The target was a Bola-like protein from Basidiomycota.

Target sequence: MAIDTTQLEAAIRNAIPVAHLEIEDQSSGCGESYAIILVSPAFEGKNTLARHRMVNEMLKNEIAQMHAFSQVCLYLP

Starting antibody Fv, with heavy chain (HC) and light chain (LC) each numbered sequentially: VH: QVQLVQSGAEVKKPGSSVKVSCKASGYSFRVSYIHWVRQAPGQGLEWMGEIVSPDQITDYNQRFKGRVTITADESTSTAYMELSSLRSEDTAVYYCARVMHIGPIYEEIWGQGTLVTVSS VL: DIVMTQTPLSLSVTPGQPASISCRSSQSLEDSEGYNLVHWYLQKPGQSPQLLIYEVSNLASGVPDRFSGSGSGTDFTLKISRVEAEDVGVYYCMQVYEKPYTFGQGTKLEIK

Predicted structure:
């Protein structure tokens, strides 16, 4: 029950336009806990909580395979 | 166990600057939002601004325009708030708070506060 | 800036009795998805603020279920079903709808 960084990156890039993406495996490479920093033009006009809900929904299947998932979601003009 | 430990109390003269530190112990704060909030004696809470680490993107309450600078050092897991051109009305307890979004869970952890006293 | 107005500013409650604190905003805090972006905090004497409720009605970790929150648009309410001695302090609402984020002026709860 683990997802690797390559699978997670592919899921993100297929779901949303990516201006910048960083993925950190916080479980020492076991694929159980991830943190991401995601910059996307799709976040324009959305408050922080709305961005996080959007990401949680688009990655719900991937997040279900993790023990923990944390995020920072940004719009940079 | 995550804690935010702030620097000690300071006494400052009007016109000087203060720099308050906020160190996260036990974890990196790399993927989090760090907020600064102050509270004058006997008064309510006032949001000063935030920084998003690691991108160092800041947002400030325009009430403090030009006087507040928020920074972070990822290598030491320490955020800083500098307030310049101090006045007596800047006497307050200054708090840092770390906000994390972990799946559907919203978490906040607050530092212990730093009293800054501005007097002649 | 969005103004958050709390009432009452102070209340004295007999232990075991309910308490209710109101927070009114100068504009709607409902986002385009129907979520209302209000948090509630308690600051106990001599302590830092602590999160009680996020997004109107979600209890923060470790907060007893005698606390509840409700409301939408511009009117929000924090309720304590049965006040205990440990509930003493100042309660704040906070909007996180738009920056700068702003707090209500606080409601001091005392035991009589």
């Amino acid at each position: 029950m683990a997802i690797d960084t390559t699978q997670l990156e592919a899921a993100i890039r297929n779901a949303i336009p990516v201006a910048h993406l960083e993925i950190e495996d916080q479980s020492s490479g076991c694929g159980e806990s991830y943190a991401i920093i995601l910059v996307s033009p799709a976040f324009e006009g959305k408050n922080t909580l709305a961005r996080h809900r959007m990401v949680n929904e688009m990655l719900k299947n991937e997040i279900a395979q993790m023990h923990a998932f944390s995020q920072v979601c940004l719009y940079l003009p | 166990q995550v804690q935010l430990v702030q620097s000690g109390a300071e006494v400052k003269k009007p016109g000087s600057s203060v720099k308050v530190s906020c160190k996260a112990s036990g974890y990196s704060f790399r993927v989090s939002y760090i907020h600064w909030v102050r509270q004058a004696p006997g008064q309510g809470l006032e949001w000063m601004g935030e920084i998003v680490s690691p991108d160092q993107i800041t947002d400030y309450n325009q009430r403090f325009k030009g006087r507040v600078t928020i920074t972070a050092d990822e290598s030491t897991s320490t955020a800083y708030m500098e307030l310049s051109s101090l006045r007596s009305e800047d006497t307050a307890v200054y708090y840092c708070a770390r906000v994390m979004h972990i799946g559907p869970i919203y978490e906040e952890i607050w530092g212990q506060g730093t009293l800054v006293t501005v007097s002649s | 800036d969005i103004v958050m107005t709390q009432t009452p500013l102070s209340l004295s409650v007999t232990p075991g009795q309910p308490a209710s604190i109101s927070c009114r905003s100068s504009q709607s805090l409902e986002d385009s998805e129907g979520y209302n972006l209000v948090h509630w905090y308690l600051q106990k004497p001599g302590q830092s603020p602590q999160l009680l409720i996020y997004e109107v009605s979600n209890l923060a970790s470790g907060v007893p279920d005698r606390f509840s929150g409700s409301g939408s648009g511009t009117d929000f309410t924090l309720k304590i079903s049965r006040v205990e001695a440990e509930d003493v302090g100042v309660y704040y609402c906070m909007q996180v709808y738009e920056k700068p984020y702003t707090f209500g002026q606080g409601t001091k709860l005392e035991i009589k």

All structures and binding effects described here were computed, and none was measured.

The first mutant, LC Y101F, seemed to leave predicted affinity intact. The tyrosine, in CDR-L3, had only grazed target T48, and the phenylalanine made no lasting contact with the target. The two side chains differ by a single hydroxyl group, so this kind of swap shows whether that group matters, and here it apparently did little. The starting design remained the best design so far.

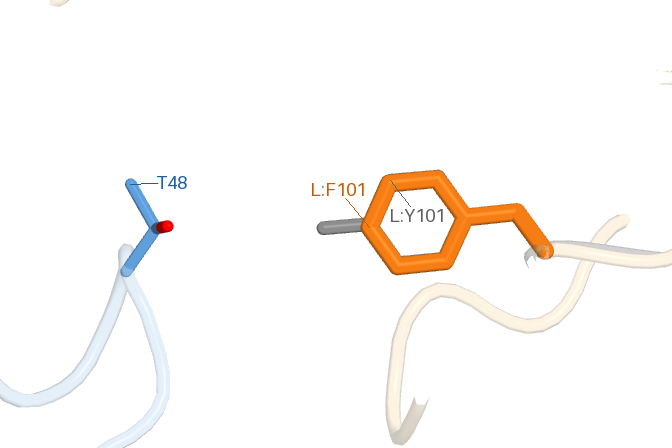
LC Y101F is shown near target T48, with the old side chain in gray, the new one in orange and the target in blue. The close-ups each come from a single predicted structure, whose polar contacts are dashed; some don't hold up in repeat predictions, and the text doesn't count them.

For HC G103E, computed affinity was similar to that of the best design so far. The glycine, in CDR-H3, had used its backbone to hydrogen-bond to target N56 and to the backbone of target F69. Glutamate kept the bond to F69, and it both hydrogen-bonded to N56 and rested against it. A long, charged side chain gives up freedom and some bound water at an interface, which may have cancelled the value of the added contact. The mutation was not kept.

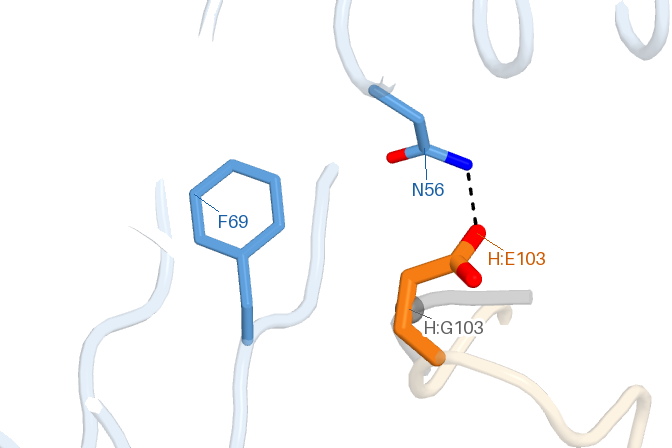
HC G103E is shown with target N56 and F69.

HC P54F probably improved binding, according to the model. The proline, in CDR-H2, had touched only target I37, whereas phenylalanine lay across target H20, I37, V39 and L74. These strand residues form a largely nonpolar surface, and a broad aromatic ring plausibly covered it better than the compact proline could.

The neighbours adjusted too. HC R30 gained contact with target I37 but lost its salt bridge to target E24, HC V31 reached target I36, and HC D55 no longer sat close to the like charge of target E22. Relief of that repulsion may have contributed. This mutant became the best design so far.

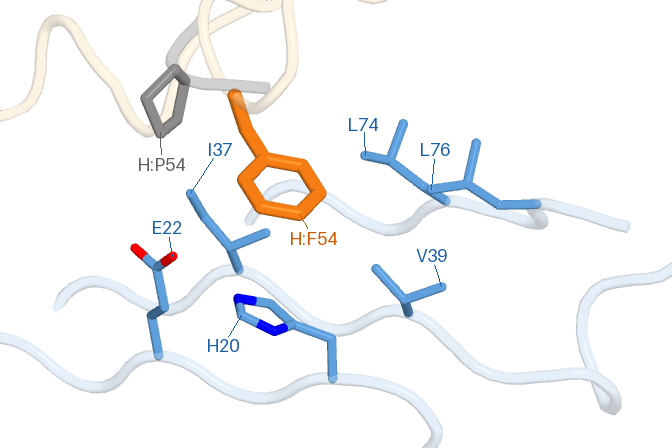
HC P54F is shown with target H20, E22, I37, V39, L74 and L76.

The predicted effect of LC L37Y on binding was strongly positive. The leucine, in CDR-L1, had leaned on target N47 and L49, where a loop runs into a helix. Tyrosine preserved both contacts and added a hydrogen bond to target R53. Elsewhere, the backbone of LC Y97 gained a hydrogen bond to target N47, while LC D31 lost its bond to that residue and LC E33 lost salt bridges to target K46 and R53.

Tyrosine likely suited this site because it offers a ring for packing and a polar tip that can reach an arginine. Exposed salt bridges often contribute little because water competes for the charges, which could explain why their loss was affordable. LC L37Y was carried forward alongside HC P54F.

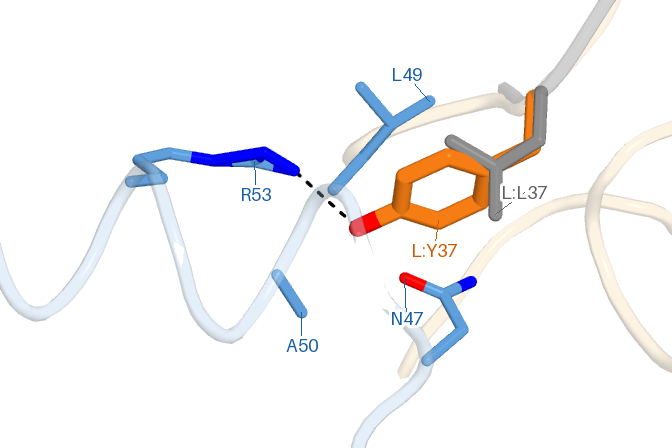
LC L37Y is shown with target N47, L49, A50 and R53.

Together, HC I102D and HC G103K were expected to leave affinity about where it was. In CDR-H3, the isoleucine had brushed target A68, F69 and S70, and the aspartate replacing it made a main-chain hydrogen bond with target F69. The lysine retained the glycine's backbone bond to F69 and gave up the one to target N56, instead lying against target I63 and M66 and bonding to the M66 backbone. HC V31 gained contact with target I37, but HC H101 lost its backbone bond to target Q71. Gains and losses may have balanced, and neither mutation was retained.

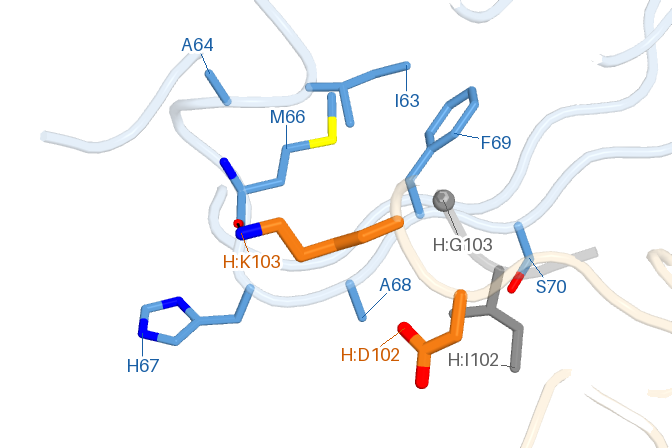
HC I102D and HC G103K are shown with target I63, A64, M66, H67, A68, F69 and S70.

When HC I102L was tried, modelled binding held steady. Leucine settled against target S70, replacing the isoleucine's glancing contacts with target A68, F69 and S70. The two residues have the same size and differ in where they branch, so this lightly engaged position appeared indifferent to a small change of shape. The best design so far was unchanged.

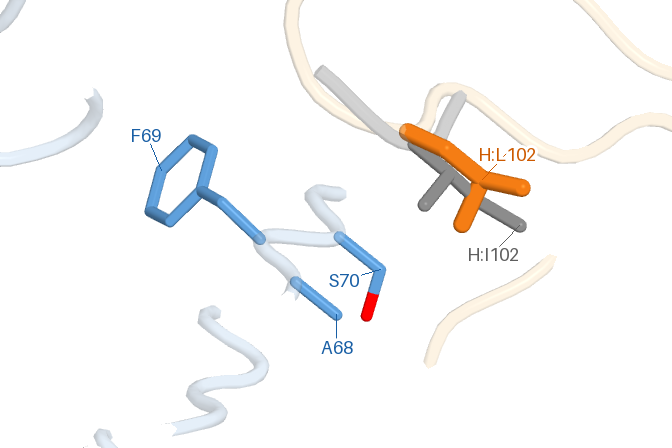
HC I102L is shown with target A68, F69 and S70.

LC Y37I seemed to diminish predicted affinity sharply. Isoleucine still touched target L49, but the tyrosine's contact with target N47 and its hydrogen bond to target R53 disappeared, as did the backbone bond from LC Y97 to target N47. A restored salt bridge from LC E33 to target R53 and a new hydrogen bond from HC H101 to target H52 did not compensate. Leucine and isoleucine had now both fared much worse than tyrosine, suggesting that this position needed reach and a polar tip as well as hydrophobic bulk. The tyrosine stayed.

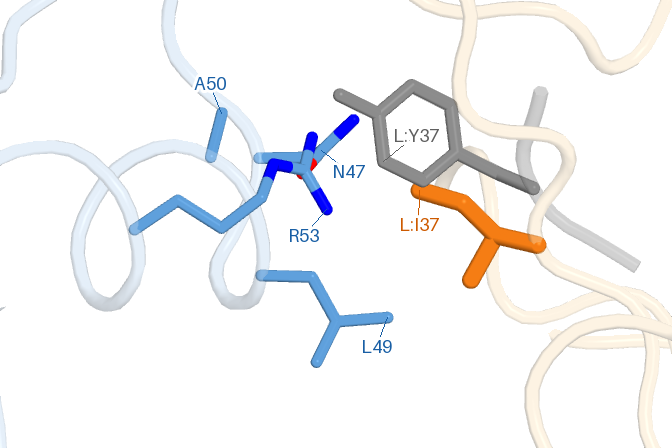
LC Y37I is shown with target N47, L49, A50 and R53.

The HC H101Y mutant had a computed affinity close to that of the best design so far. The histidine, in CDR-H3, had sat against target L49 and H52 while its backbone paired with that of target Q71. Tyrosine did all of this and also reached target T48. Either flat ring apparently served, and the extra contact brought no clear advantage, so histidine was retained.

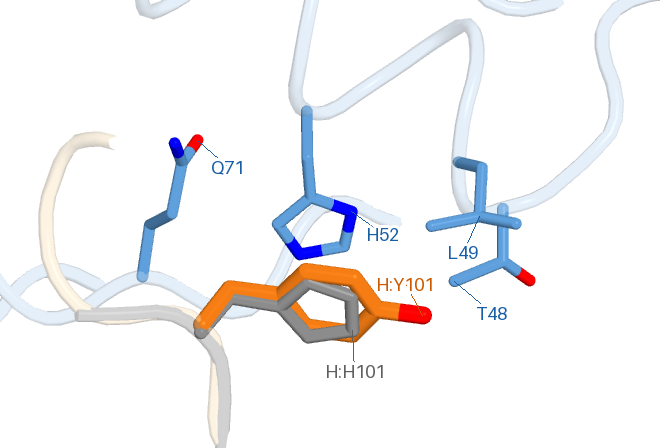
HC H101Y is shown with target T48, L49, H52 and Q71.

LC Y97S probably made no difference to binding, as modelled. This CDR-L3 residue hydrogen-bonded to target N47 through its backbone both before and after the mutation. A contact made by the main chain can survive a large change of side chain, which likely explained why the ring was dispensable. The mutation was not carried forward.

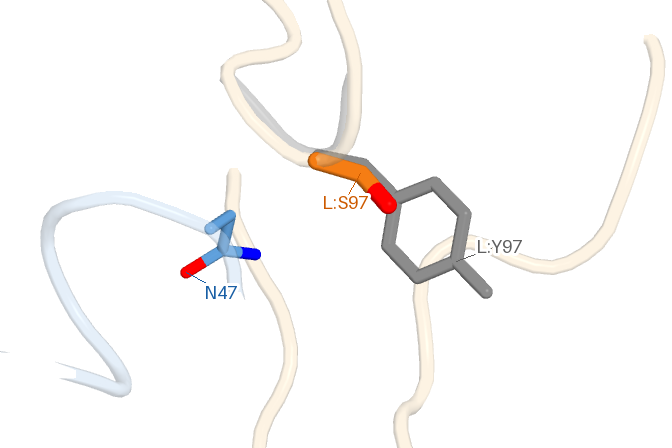
LC Y97S is shown with target N47.

The computed effect of HC V31D combined with HC D55I was strongly negative. The valine, in CDR-H1, had nestled among target A35, S70, Q71 and V72. Aspartate kept contact with A35 and S70 and hydrogen-bonded to S70, but lost the other two. In CDR-H2, HC D55 had made no stable target contact, whereas the isoleucine touched target I37, and neighbouring HC F54 lost contact with target L74.

One plausible cause was the placement of a charge against a largely nonpolar strand surface, where a single hydrogen bond would poorly repay the loss of water. The disturbance of HC F54 could also have mattered, and the double mutant could not separate these explanations. Both mutations were discarded.

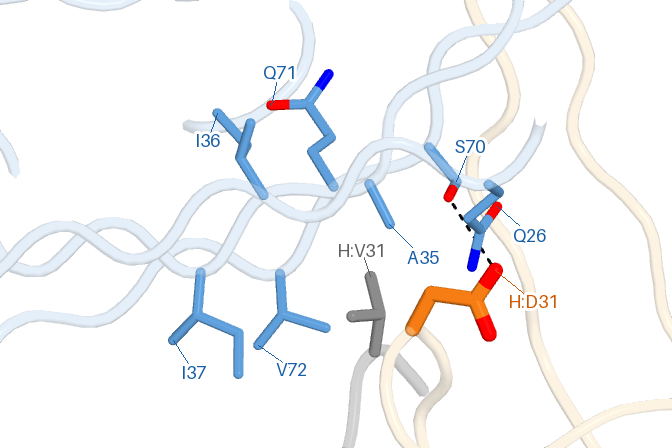
HC V31D is shown with target Q26, A35, I36, I37, S70, Q71 and V72.

HC V52L with HC Y106P was expected to lower affinity greatly. In CDR-H2, leucine touched target V72 and L74 just as valine had. In CDR-H3, the tyrosine had rested on target L49, while proline had no persistent contact. Beyond the mutated sites, HC Y33 lost both its packing and its hydrogen bond with target H52, and HC V31 exchanged target S70 for I37. HC H101 gained a hydrogen bond to target H52, and HC I102 gained contact with target A68.

Proline restricts the backbone and might have reshaped its loop, or the larger leucine might have crowded its neighbours. Either could have displaced HC Y33, so neither could be blamed alone. The pair was dropped.

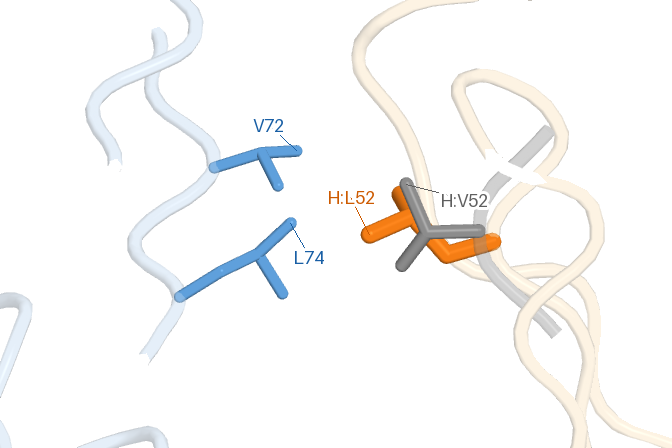
HC V52L is shown with target V72 and L74.

With LC Y35F, binding held steady in the model. Tyrosine and phenylalanine at this CDR-L1 position both lay against target R53. Aromatic rings pack well on arginine, and the result suggested that the hydroxyl added little to that contact. The best design so far kept its tyrosine.

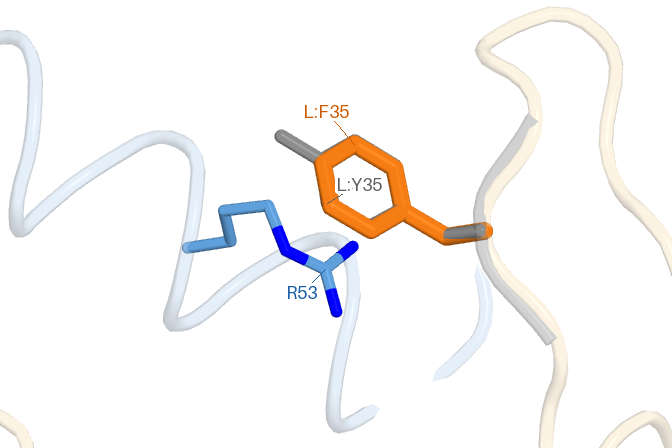
LC Y35F is shown with target R53.

HC D55R together with HC Y106I seemed to enhance predicted affinity. Where the aspartate had lacked a steady partner, arginine lightly brushed target H20 and L76. Isoleucine only skimmed target L49, on which the tyrosine had rested more fully. Meanwhile, HC V31 gained contact with target I37, and HC H101 gained a hydrogen bond to target H52.

The direct contacts did not explain the improvement. A positive charge may have better suited the face bearing target E22 and E24, or the smaller residue at HC 106 may have let its neighbours settle, but neither mutation was tested alone. Both were carried forward in the new best design so far.

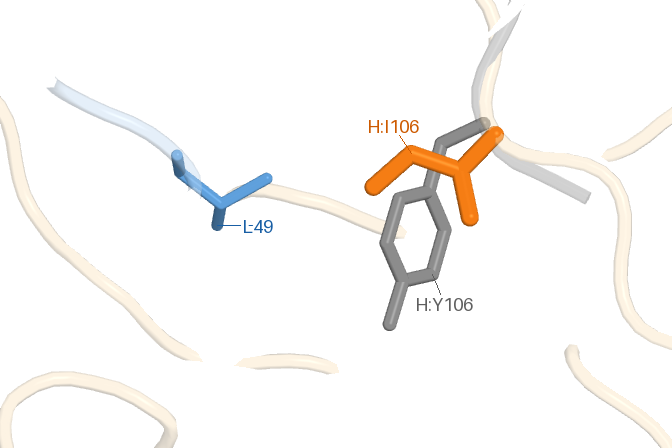
HC Y106I is shown with target L49.

For HC S28N, predicted affinity was similar to that of this updated design. The serine, in CDR-H1, had scarcely reached target E24 and Q26, and the longer asparagine formed a hydrogen bond to Q26. A bond at the rim of an interface often just replaces one to water, which may be why it brought no gain. The mutation was set aside.

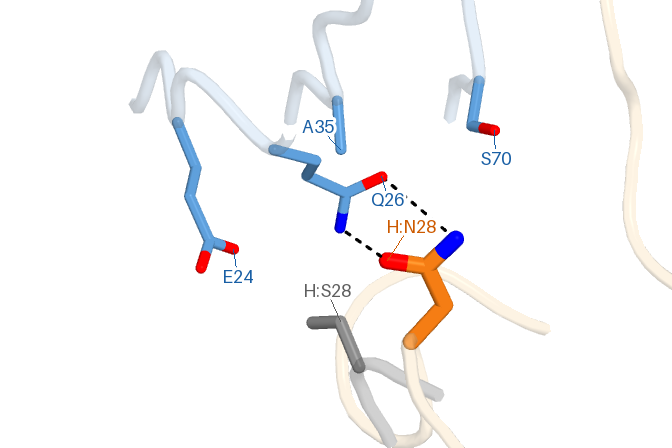
HC S28N is shown with target E24, Q26, A35 and S70.

HC H101Y, now made alongside HC R55 and HC I106, probably made no difference to modelled binding. In this background the histidine had both touched and hydrogen-bonded to target H52. Tyrosine gave up that bond, packed against target T48, L49 and H52, and preserved the backbone pairing with target Q71. Broader packing apparently made up for the lost polar contact, and histidine again stayed.

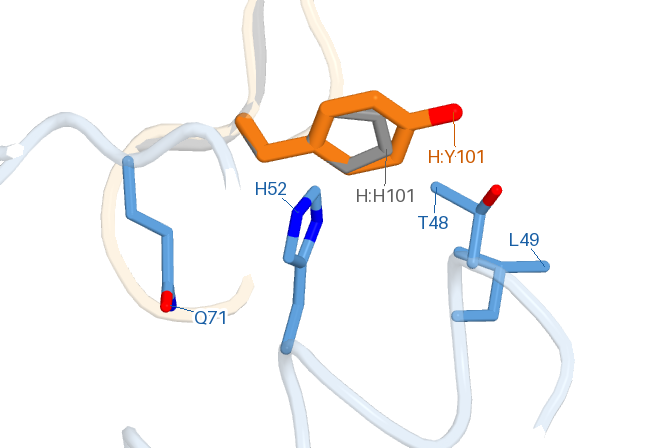
HC H101Y is shown with target T48, L49, H52 and Q71.

The predicted effect of LC Y101G on binding was neutral. Glycine removed the whole side chain and with it the faint contact with target T48. Taken with the earlier phenylalanine mutant, this suggested that neither the hydroxyl nor the ring contributed much to the interface. The mutation was not adopted.

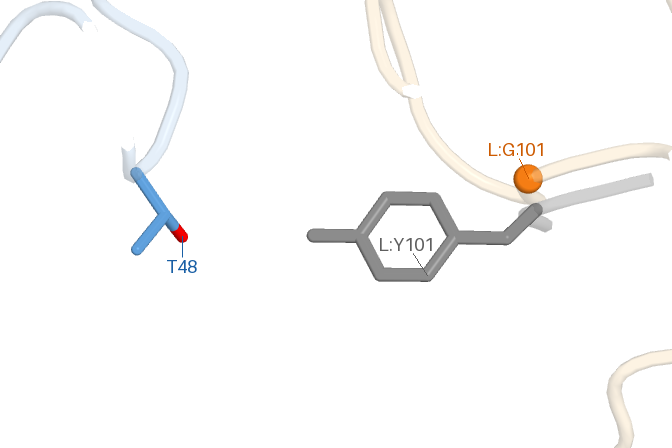
LC Y101G is shown with target T48.

The best design overall carried HC P54F, HC D55R, HC Y106I and LC L37Y. It was predicted to bind far better than the starting design, and its interface was modelled with confidence.

Final sequence: VH: QVQLVQSGAEVKKPGSSVKVSCKASGYSFRVSYIHWVRQAPGQGLEWMGEIVSFRQITDYNQRFKGRVTITADESTSTAYMELSSLRSEDTAVYYCARVMHIGPIIEEIWGQGTLVTVSS VL: DIVMTQTPLSLSVTPGQPASISCRSSQSLEDSEGYNYVHWYLQKPGQSPQLLIYEVSNLASGVPDRFSGSGSGTDFTLKISRVEAEDVGVYYCMQVYEKPYTFGQGTKLEIK

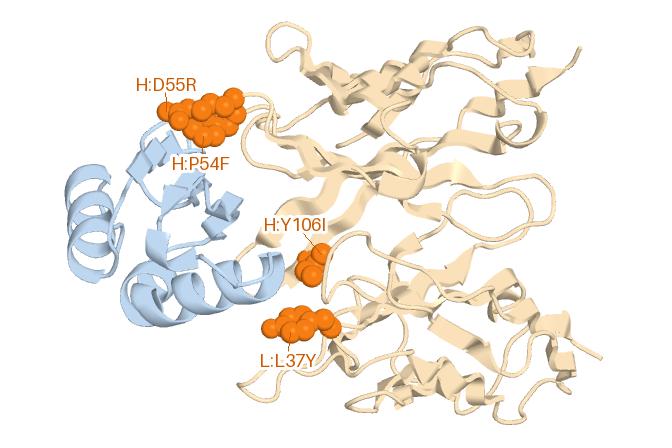
The whole final complex is shown with the target in pale blue, the binder in pale orange and the side chains that differ from the start as orange spheres.

Overall, the predictions favored a binder that matched two surfaces of this target. On the strands, they favored nonpolar side chains: an aromatic ring at HC 54 spanning target H20, I37, V39 and L74, and a compact valine at HC 31 among target A35, I37, S70, Q71 and V72. HC V52 and HC I57 extended this cover over target V72, L74 and L76, while HC R30 formed a salt bridge with target E22. HC H101 and HC G103 bonded backbone to backbone with target Q71 and F69, and both positions tolerated the other side chains tried.

Around the helix, the clearest preference was for tyrosine at LC 37, packing against target N47, L49 and R53 and hydrogen-bonding to R53. An aromatic ring at LC 35 and the negative charge of LC E55 also engaged that arginine, while HC Y33 and HC H101 held target H52. Arginine at HC 55 and isoleucine at HC 106 were favored as a pair.

The predictions argued against leucine or isoleucine at LC 37, against aspartate at HC 31 combined with isoleucine at HC 55, and against leucine at HC 52 combined with proline at HC 106. They offered little reward for the changes tried at peripheral or backbone-bound positions such as HC 28, HC 102, LC 97 and LC 101, even when a new contact formed.